The target is the plasmid replication, integration and excision activator from Actinomycetes.

Target sequence: MALKDMWIPTDFAAVFPQGLMLVGNIEPDEEFSSDRNAPKRQKIDMDRDGNGSRKRMWKATVMDPAGAGKGAKNTGLDITFVSDVVPVPSADEVMPGFRPIQLEGLMLKPRVVGNGEFKSIGFYIRATGIVGDNSGAKVNEPAARKAA

Starting minibinder: MDEIEKLVEKIEKYLEKISSGSGNPREIRLKIVFLRQAVEYVLKQNNKEIRKKYKKFLKEILKILKK

This is the structural model for those sequences.
């Protein structure tokens, strides 16, 4: 299909006006291997033709508060982060395993979902980071100076 | 009006019809917002190859939704 490379920059607030809740942790998005003894390898954003950012991929589950209480079957949305460093949310958990986040570099790719006469439009969701991410911040401000 | 914009308007009407019927209104709203973001991006790029790919996808989606 001609849509493989149609990642579309998208305004986060327009799509998720109530933000998102991160469910659990952000983890490496690992390649599947049928050999249980093979080392686990994190996916890299690059296809066989060398196209892609070459950055590491991370997986996360999020919940859209606007959809809360709708249909018990929708437990969350899958997000892929494309970043060399795992995103680190800065907000505190509002309850165990749930913390509010906002995505940076949100991109959506449309796809056909479903089978047969139940086909419809769906989306892949990617981001490059989290707003207010502390992964690059100098959280250790040592008393490199003492005026003792 | 651009043909891509016309295709998106038709798709939105079908999605709204599903939303008022038996569809999940919040999921449908998300799809509509995404389609609008994509149209804005594609038109801004002013690139014939991107427009052609997106138009082909929209025609496929419209065909699917009409069923």
């Amino acid at each position: 299909m001609a849509l493989k490379d149609m990642w579309i920059p998208t305004d986060f607030a327009a799509v998720f006006p109530q933000g998102l809740m991160l469910v659990g942790n952000i983890e490496p998005d690992e390649e599947f291997s049928s050999d249980r003894n093979a080392p686990k390898r994190q996916k890299i954003d690059m296809d066989r033709d060398g196209n892609g950012s070459r950055k590491r991929m991370w997986k996360a589950t999020v919940m859209d508060p606007a959809g809360a209480g709708k249909g018990a079957k929708n437990t969350g949305l899958d997000i892929t982060f494309v970043s060399d460093v795992v995103p680190v949310p800065s907000a505190d958990e509002v309850m165990p395993g749930f913390r509010p986040i906002q995505l940076e570099g949100l991109m959506l790719k449309p796809r056909v979902v479903g089978n047969g006469e139940f086909k419809s439009i769906g989306f892949y969701i990617r981001a490059t980071g989290i707003v207010g991410d502390n992964s690059g911040a100098k959280v250790n401000e040592p008393a490199a100076r003492k005026a003792a | 009006m651009d043909e891509i914009e016309k295709l998106v308007e038709k798709i939105e009407k079908y999605l709204e019809k599903i939303s008022s019927g038996s569809g999940n209104p919040r999921e449908i709203r998300l799809k509509i917002v995404f389609l609008r973001q994509a149209v804005e991006y594609v038109l801004k790029q002013n690139n014939k190859e991107i427009r052609k790919k997106y138009k082909k996808f929209l025609k496929e989606i419209l065909k699917i939704l009409k069923k």

All structures and effects on binding described here are computed predictions, not laboratory measurements.

The first variant, F34A, removes a ring from the binder's second helix that rests against target Leu108, Pro110 and Phe123. Probably, going by the prediction, F34A leaves the binder holding the target about as tightly. Ala34 reaches only Phe123, which suggests that the ring is dispensable despite its contacts. The starting design remains the baseline.

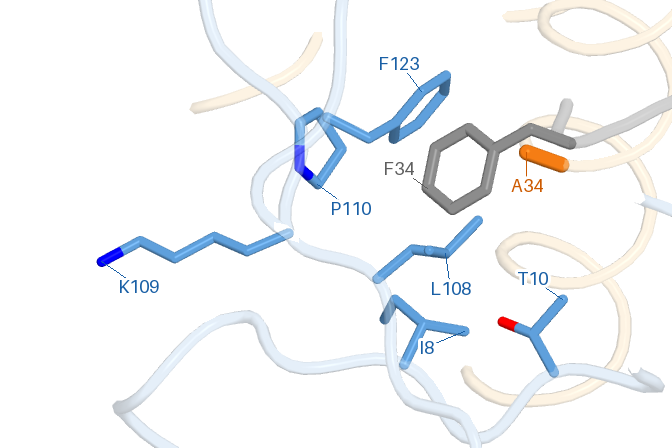
F34A beside target Leu108, Pro110 and Phe123, with the old side chain gray, the new one orange and target residues blue. These views use one predicted model apiece and draw its polar contacts as dashes; the description keeps to bonds found in a majority of the models.

Y41W/K53R changes binder Tyr41, which lies against target Ile8 and Pro9, and Lys53 in the third helix, which grazes target Ala2, Leu3 and Met6. If these substitutions were made, predicted binding would be essentially untouched. Trp41 keeps the tyrosine's contacts and adds target Met6, while Arg53 only brushes Leu3. Either ring seems able to cover this nonpolar stretch of loop. Neither substitution is kept.

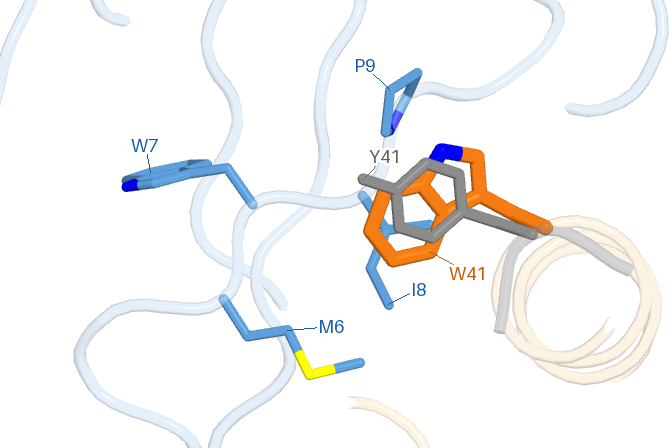
Y41W beside target Met6, Ile8 and Pro9.

I18R/I61V replaces Ile18 in the binder's first helix, which has no consistent target contact, and Ile61 in the third, which touches target Ile121. According to the structural model, the pair increases binding. Val61 still meets Ile121, and Arg18 skims target Lys119 and Ser120. Binder Ile50 and Tyr54 also gain contacts with target Met6 and Leu3, respectively, so the benefit may come from how the third helix settles. Both substitutions enter the baseline.

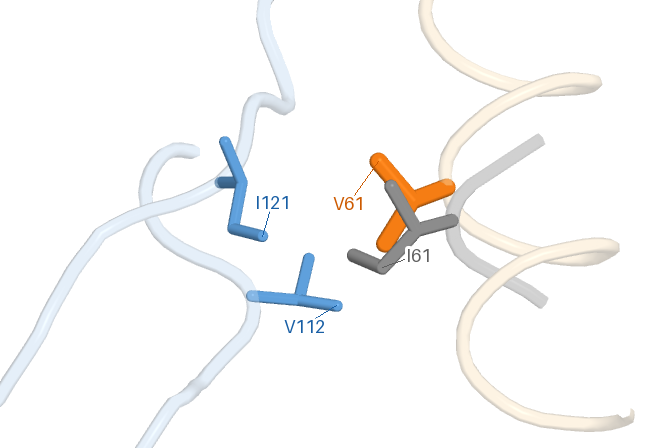
I61V beside target Val112 and Ile121.

V33T/F57V alters binder Val33, which touches target Val15, and Phe57, which nestles among target Leu3, Pro110, Arg111 and Ile121. The computed takeaway is that binding deteriorates. The binder cannot be placed reliably, so its new contacts are unknown. Valine may be too short to span the ring's patch, though the added hydroxyl at position 33 could also contribute. The baseline stands.

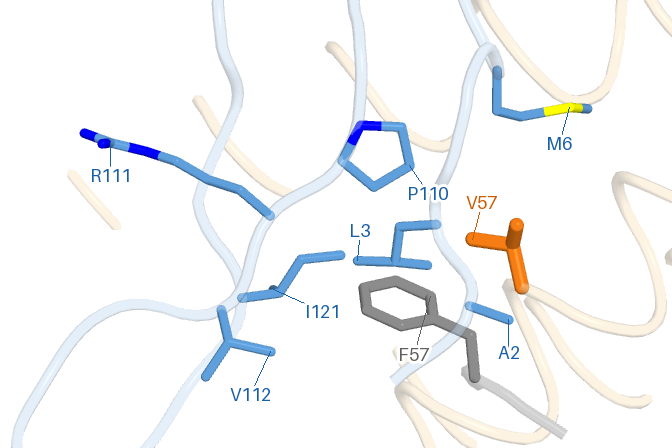
F57V with target Leu3, Pro110, Arg111 and Ile121.

E60H replaces a glutamate in the binder's third helix that only just reaches target Val112. The E60H form is predicted to grip the target more tightly. His60 makes equally faint contact. Elsewhere, binder Leu30 gains target Leu77, while binder Arg26 loses target Ala66 and binder Gln37 loses its hydrogen bond to the backbone of target Asp11. These contacts do not readily explain the gain. E60H joins the baseline.

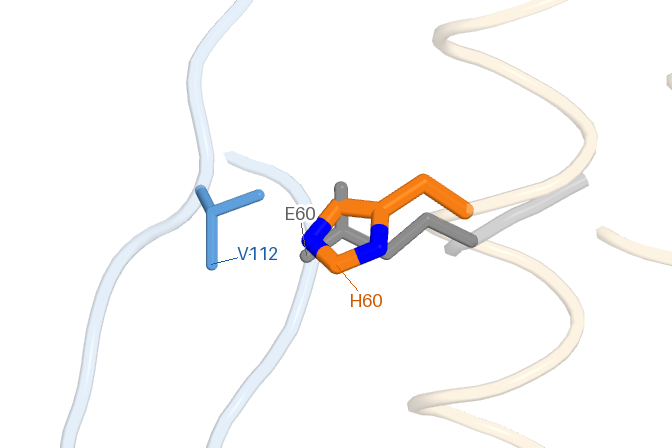
E60H beside target Val112.

L30F/L35F enlarges two leucines in the binder's second helix: Leu30 sits against target Phe16 and Leu77, and Leu35 lightly touches target Ile121 and Phe123. The modelled binder probably holds on about as tightly as before. It shifts position, with Phe30 meeting target Val15, Phe16, Leu108 and Phe123, and Phe35 grazing Ile121. Binder Phe34 loses target Val15 and Phe16, and binder Leu15 loses target Ile121, so gains and losses may cancel. The pair is dropped.

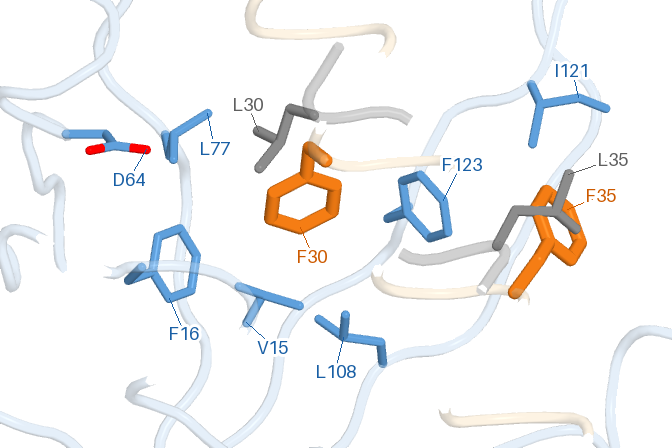
L30F/L35F among target Val15, Phe16, Leu108, Ile121 and Phe123.

R26K/Y41K puts lysine in place of binder Arg26, which contacts target Gly67, and Tyr41, which covers target Ile8 and Pro9. If this pair were introduced, binding would be expected to suffer. Both lysines keep those partners, and binder Phe57 even gains target Val112. A flexible, charged chain may cover Ile8 and Pro9 less well than a ring, but the effect cannot be separated from that of R26K. The baseline is unchanged.

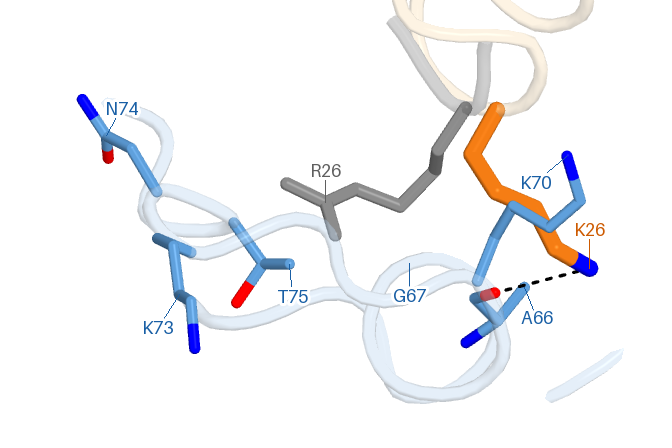
R26K beside target Ala66, Gly67 and Lys70.

F57E acts alone on the binder ring lying among target Leu3, Pro110, Arg111 and Ile121. According to the model, it greatly decreases binding. No dependable bound arrangement emerges. Despite the nearby target Arg111, this patch appears to favor a large nonpolar surface, and burying a carboxylate there would cost it its interactions with water. Phe57 stays.

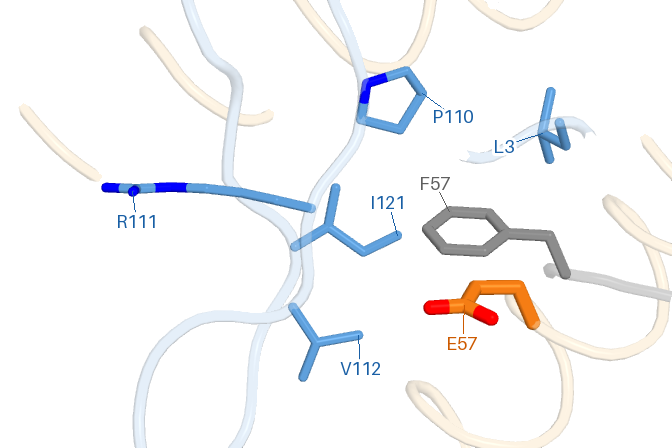
F57E with target Leu3, Pro110, Arg111 and Ile121.

L30I/K31Y changes binder Leu30, next to target Phe16 and Leu77, and Lys31, which hydrogen-bonds to target Ser120 and the Ile121 backbone while leaning on Ile121. The takeaway from the prediction is that binding deteriorates sharply. The binder's position becomes uncertain. Tyrosine probably cannot reproduce the bonds of lysine's amino group, although the different branching of isoleucine may matter too. Neither is carried forward.

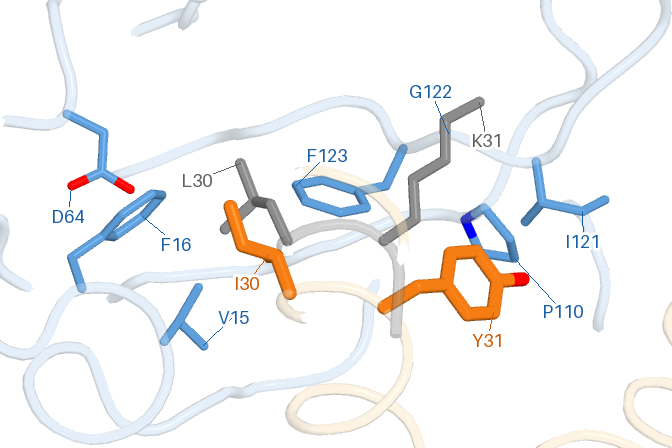
L30I/K31Y with target Val15, Phe16, Ile121 and Phe123.

K31V changes only the binder lysine that bonds to target Ser120 and Ile121. The K31V form is predicted to grip less tightly. Val31 touches target Ile121 and Phe123 but has no side-chain donor for hydrogen bonding, and nearby nonpolar contacts reshuffle. Packing apparently does not make up for the lost bonds to this target strand, and the baseline keeps Lys31.

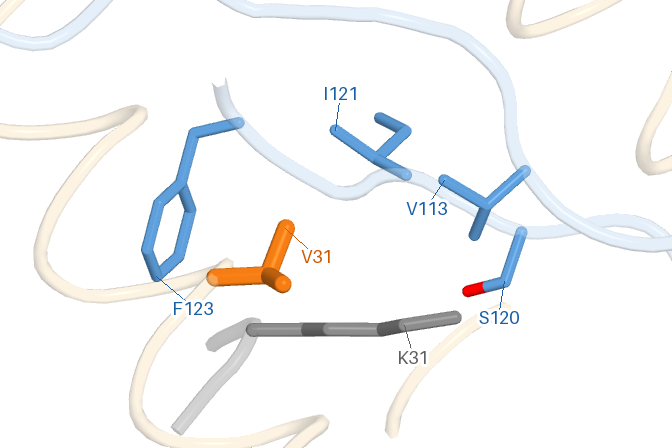
K31V beside target Ser120, Ile121 and Phe123.

F34L/V42F replaces binder Phe34, which in this baseline contacts target Val15, Phe16, Leu108, Phe123 and Ile125, and Val42, which skims target Ile8. Predicted binding probably stays about as tight. Leu34 retains target Val15, Leu108 and Phe123, while Phe42 lies against target Met6 and Ile8. As with alanine, position 34 seems to manage without a ring. The variant is set aside.

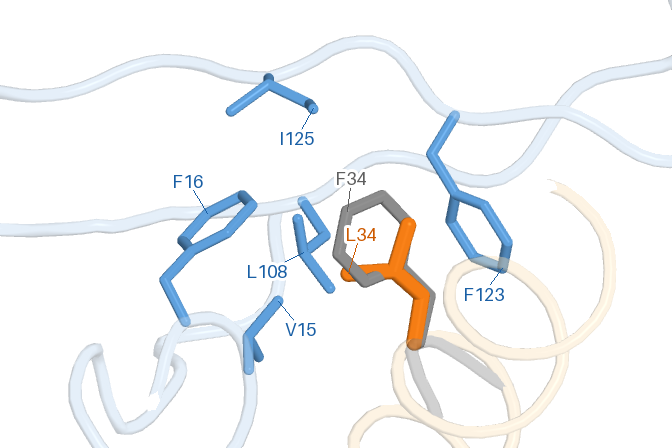
F34L among target Val15, Phe16, Leu108, Phe123 and Ile125.

K31A/A38E trims binder Lys31, the partner of target Ser120 and Ile121, and puts an acid in place of binder Ala38, which faces target Ile8. If both changes were made, modelled binding would be severely compromised. The model finds no trustworthy placement. Losing the lysine's hydrogen bonds and pushing a charge toward a nonpolar side chain could each be responsible. The baseline stands.

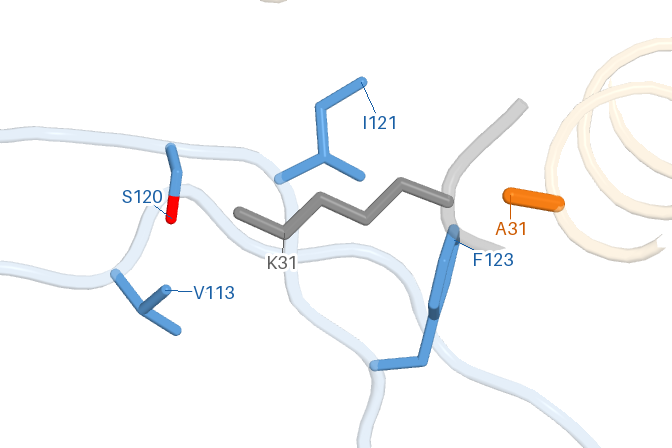
K31A with target Ser120, Ile121 and Phe123.

R26F/L30R effectively moves an arginine one turn along the binder's second helix, where Arg26 touches target Gly67 and Leu30 touches target Phe16 and Leu77. According to the structural model, this increases binding. Phe26 covers target Ala66 and Gly67, while Arg30 lies along target Val15 and Phe16 and forms a salt bridge with Asp64, the acid that binder Arg26 paired with in the starting design. Arginine may suit position 30 because its stem can pack while its tip reaches the charge, and a flat ring may suit the small loop residues. Neither substitution is tested alone, and both enter the baseline.

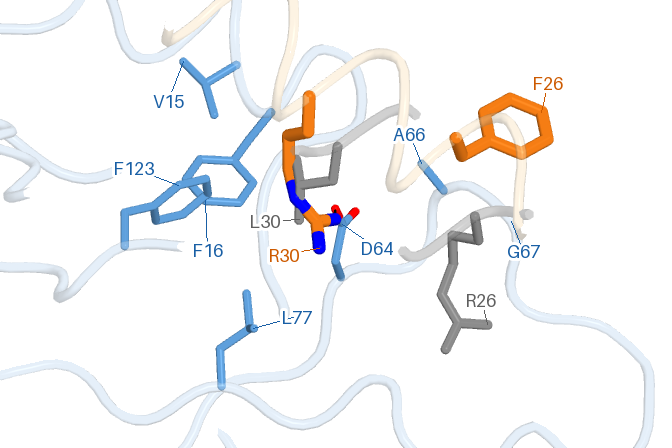
R26F/L30R beside target Val15, Phe16, Asp64, Ala66 and Gly67.

F26M/Y54D replaces two binder rings, Phe26 over target Ala66 and Gly67, and Tyr54 against target Met6. Here the predicted takeaway is a steep deterioration in binding. The complex is too uncertain to show new contacts. A short, charged aspartate is plausibly a poor neighbor for Met6, but losing the ring at position 26 may share the blame. Neither is kept.

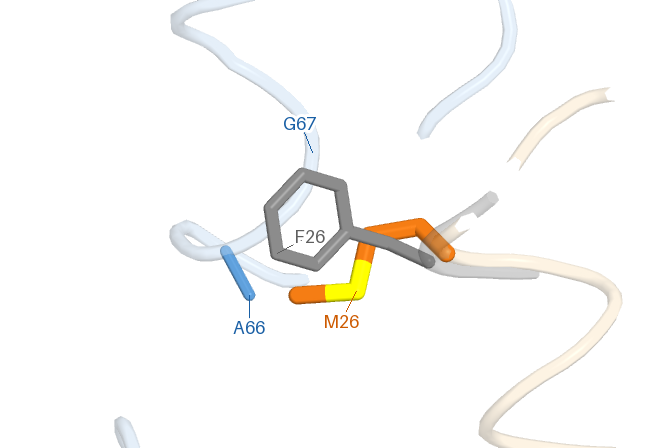
F26M with target Ala66 and Gly67.

R30K/L65E changes binder Arg30, which spans target Val15, Phe16 and Asp64, and Leu65, which rests on target Ser120. This form is expected to grip the target far less tightly. It has no reliable docking position. Lysine keeps the charge but lacks arginine's reach and broad tip, while glutamate puts a charge where a nonpolar side chain packed. Either might explain the loss, and the baseline is unchanged.

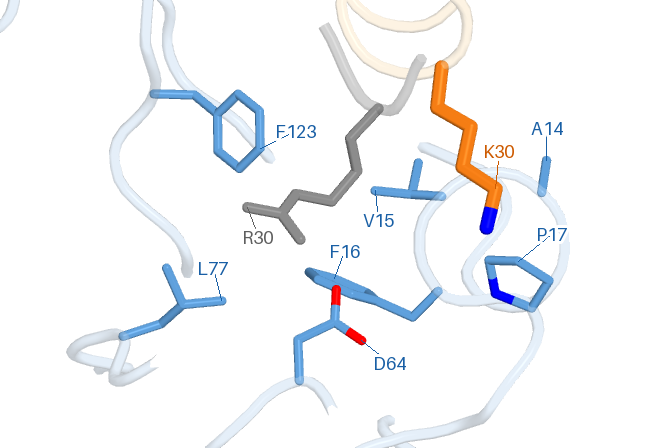
R30K, overlaid on the earlier design's pose, with target Val15, Phe16 and Asp64.

F34M/Y54F replaces binder Phe34, now against target Ile8, Leu108, Pro110 and Phe123, and removes the hydroxyl from binder Tyr54, beside target Met6. Probably, on the computed evidence, the pair leaves the binder attached much more tightly. Met34 fits against target Val15, Leu108 and Phe123, and Phe54 meets target Leu3. Binder Arg30 gains target Leu77, although some packing on target Ile121 and Ile8 is lost. A flexible methionine and a less polar ring may let both helices seat better, but their shares are unknown. Both join the baseline.

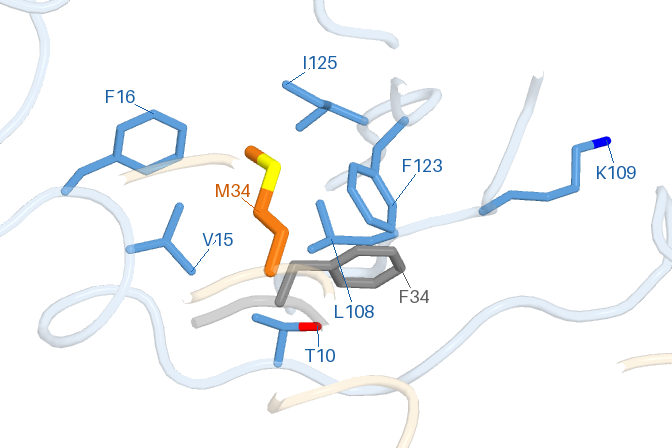
F34M among target Val15, Leu108 and Phe123.

V33T/K53R alters binder Val33, against target Ala14 and Val15, and Lys53, which brushes target Met6. If these were made, predicted binding would be largely unaffected. Thr33 keeps valine's partners, and Arg53 lies on Met6 and hydrogen-bonds to the backbone of target Lys4 without evident benefit. The tolerance of threonine here suggests that F57V drove the earlier V33T/F57V loss. The pair is not adopted.

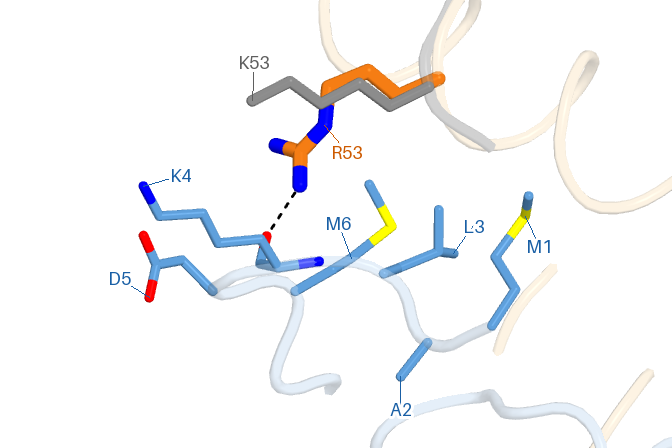
K53R beside target Lys4 and Met6.

The best design overall carries I18R/R26F/L30R/F34M/Y54F/E60H/I61V. It is predicted to bind far better than the starting design, with a confidently modelled interface.

Final minibinder: MDEIEKLVEKIEKYLEKRSSGSGNPFEIRRKIVMLRQAVEYVLKQNNKEIRKKFKKFLKHVLKILKK

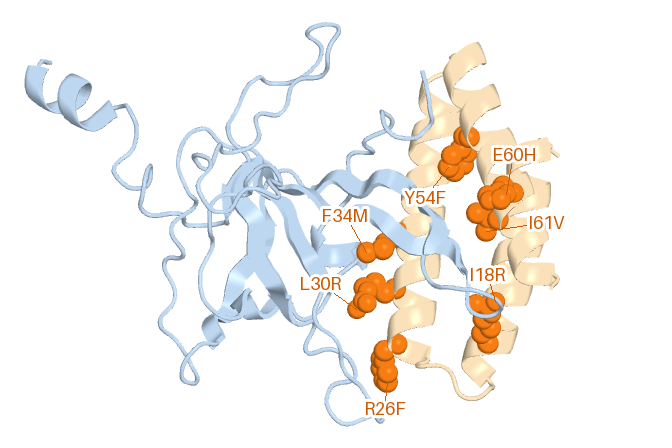
The final complex, with the target pale blue, the binder pale orange and side chains that differ from the start shown as orange spheres.

The predictions favor a mostly nonpolar face on the binder's second and third helices, secured by a few polar contacts. Single substitutions give the clearest support to a large nonpolar ring at binder position 57, among target Leu3, Pro110 and Ile121, and to lysine at 31, bonding to the target Ile121 backbone. Histidine at 60 is also favored, for unclear reasons.

Other predicted preferences come in pairs: binder Phe26 over target Ala66 and Gly67 with binder Arg30 reaching target Asp64; binder Met34 against target Val15, Leu108 and Phe123 with binder Phe54 on target Leu3; and binder Arg18 with Val61, near target Lys119 and Ile121. Binder position 34 does not need a ring, and position 41 appears to accept either tyrosine or tryptophan over target Ile8 and Pro9. The predictions argue against losing the hydrogen bonding of binder Lys31 or placing an acid at 57. Less certainly, because those changes came with others, they also disfavor a small side chain at 57, acids at 38, 54 and 65, and lysine at 30 or 41.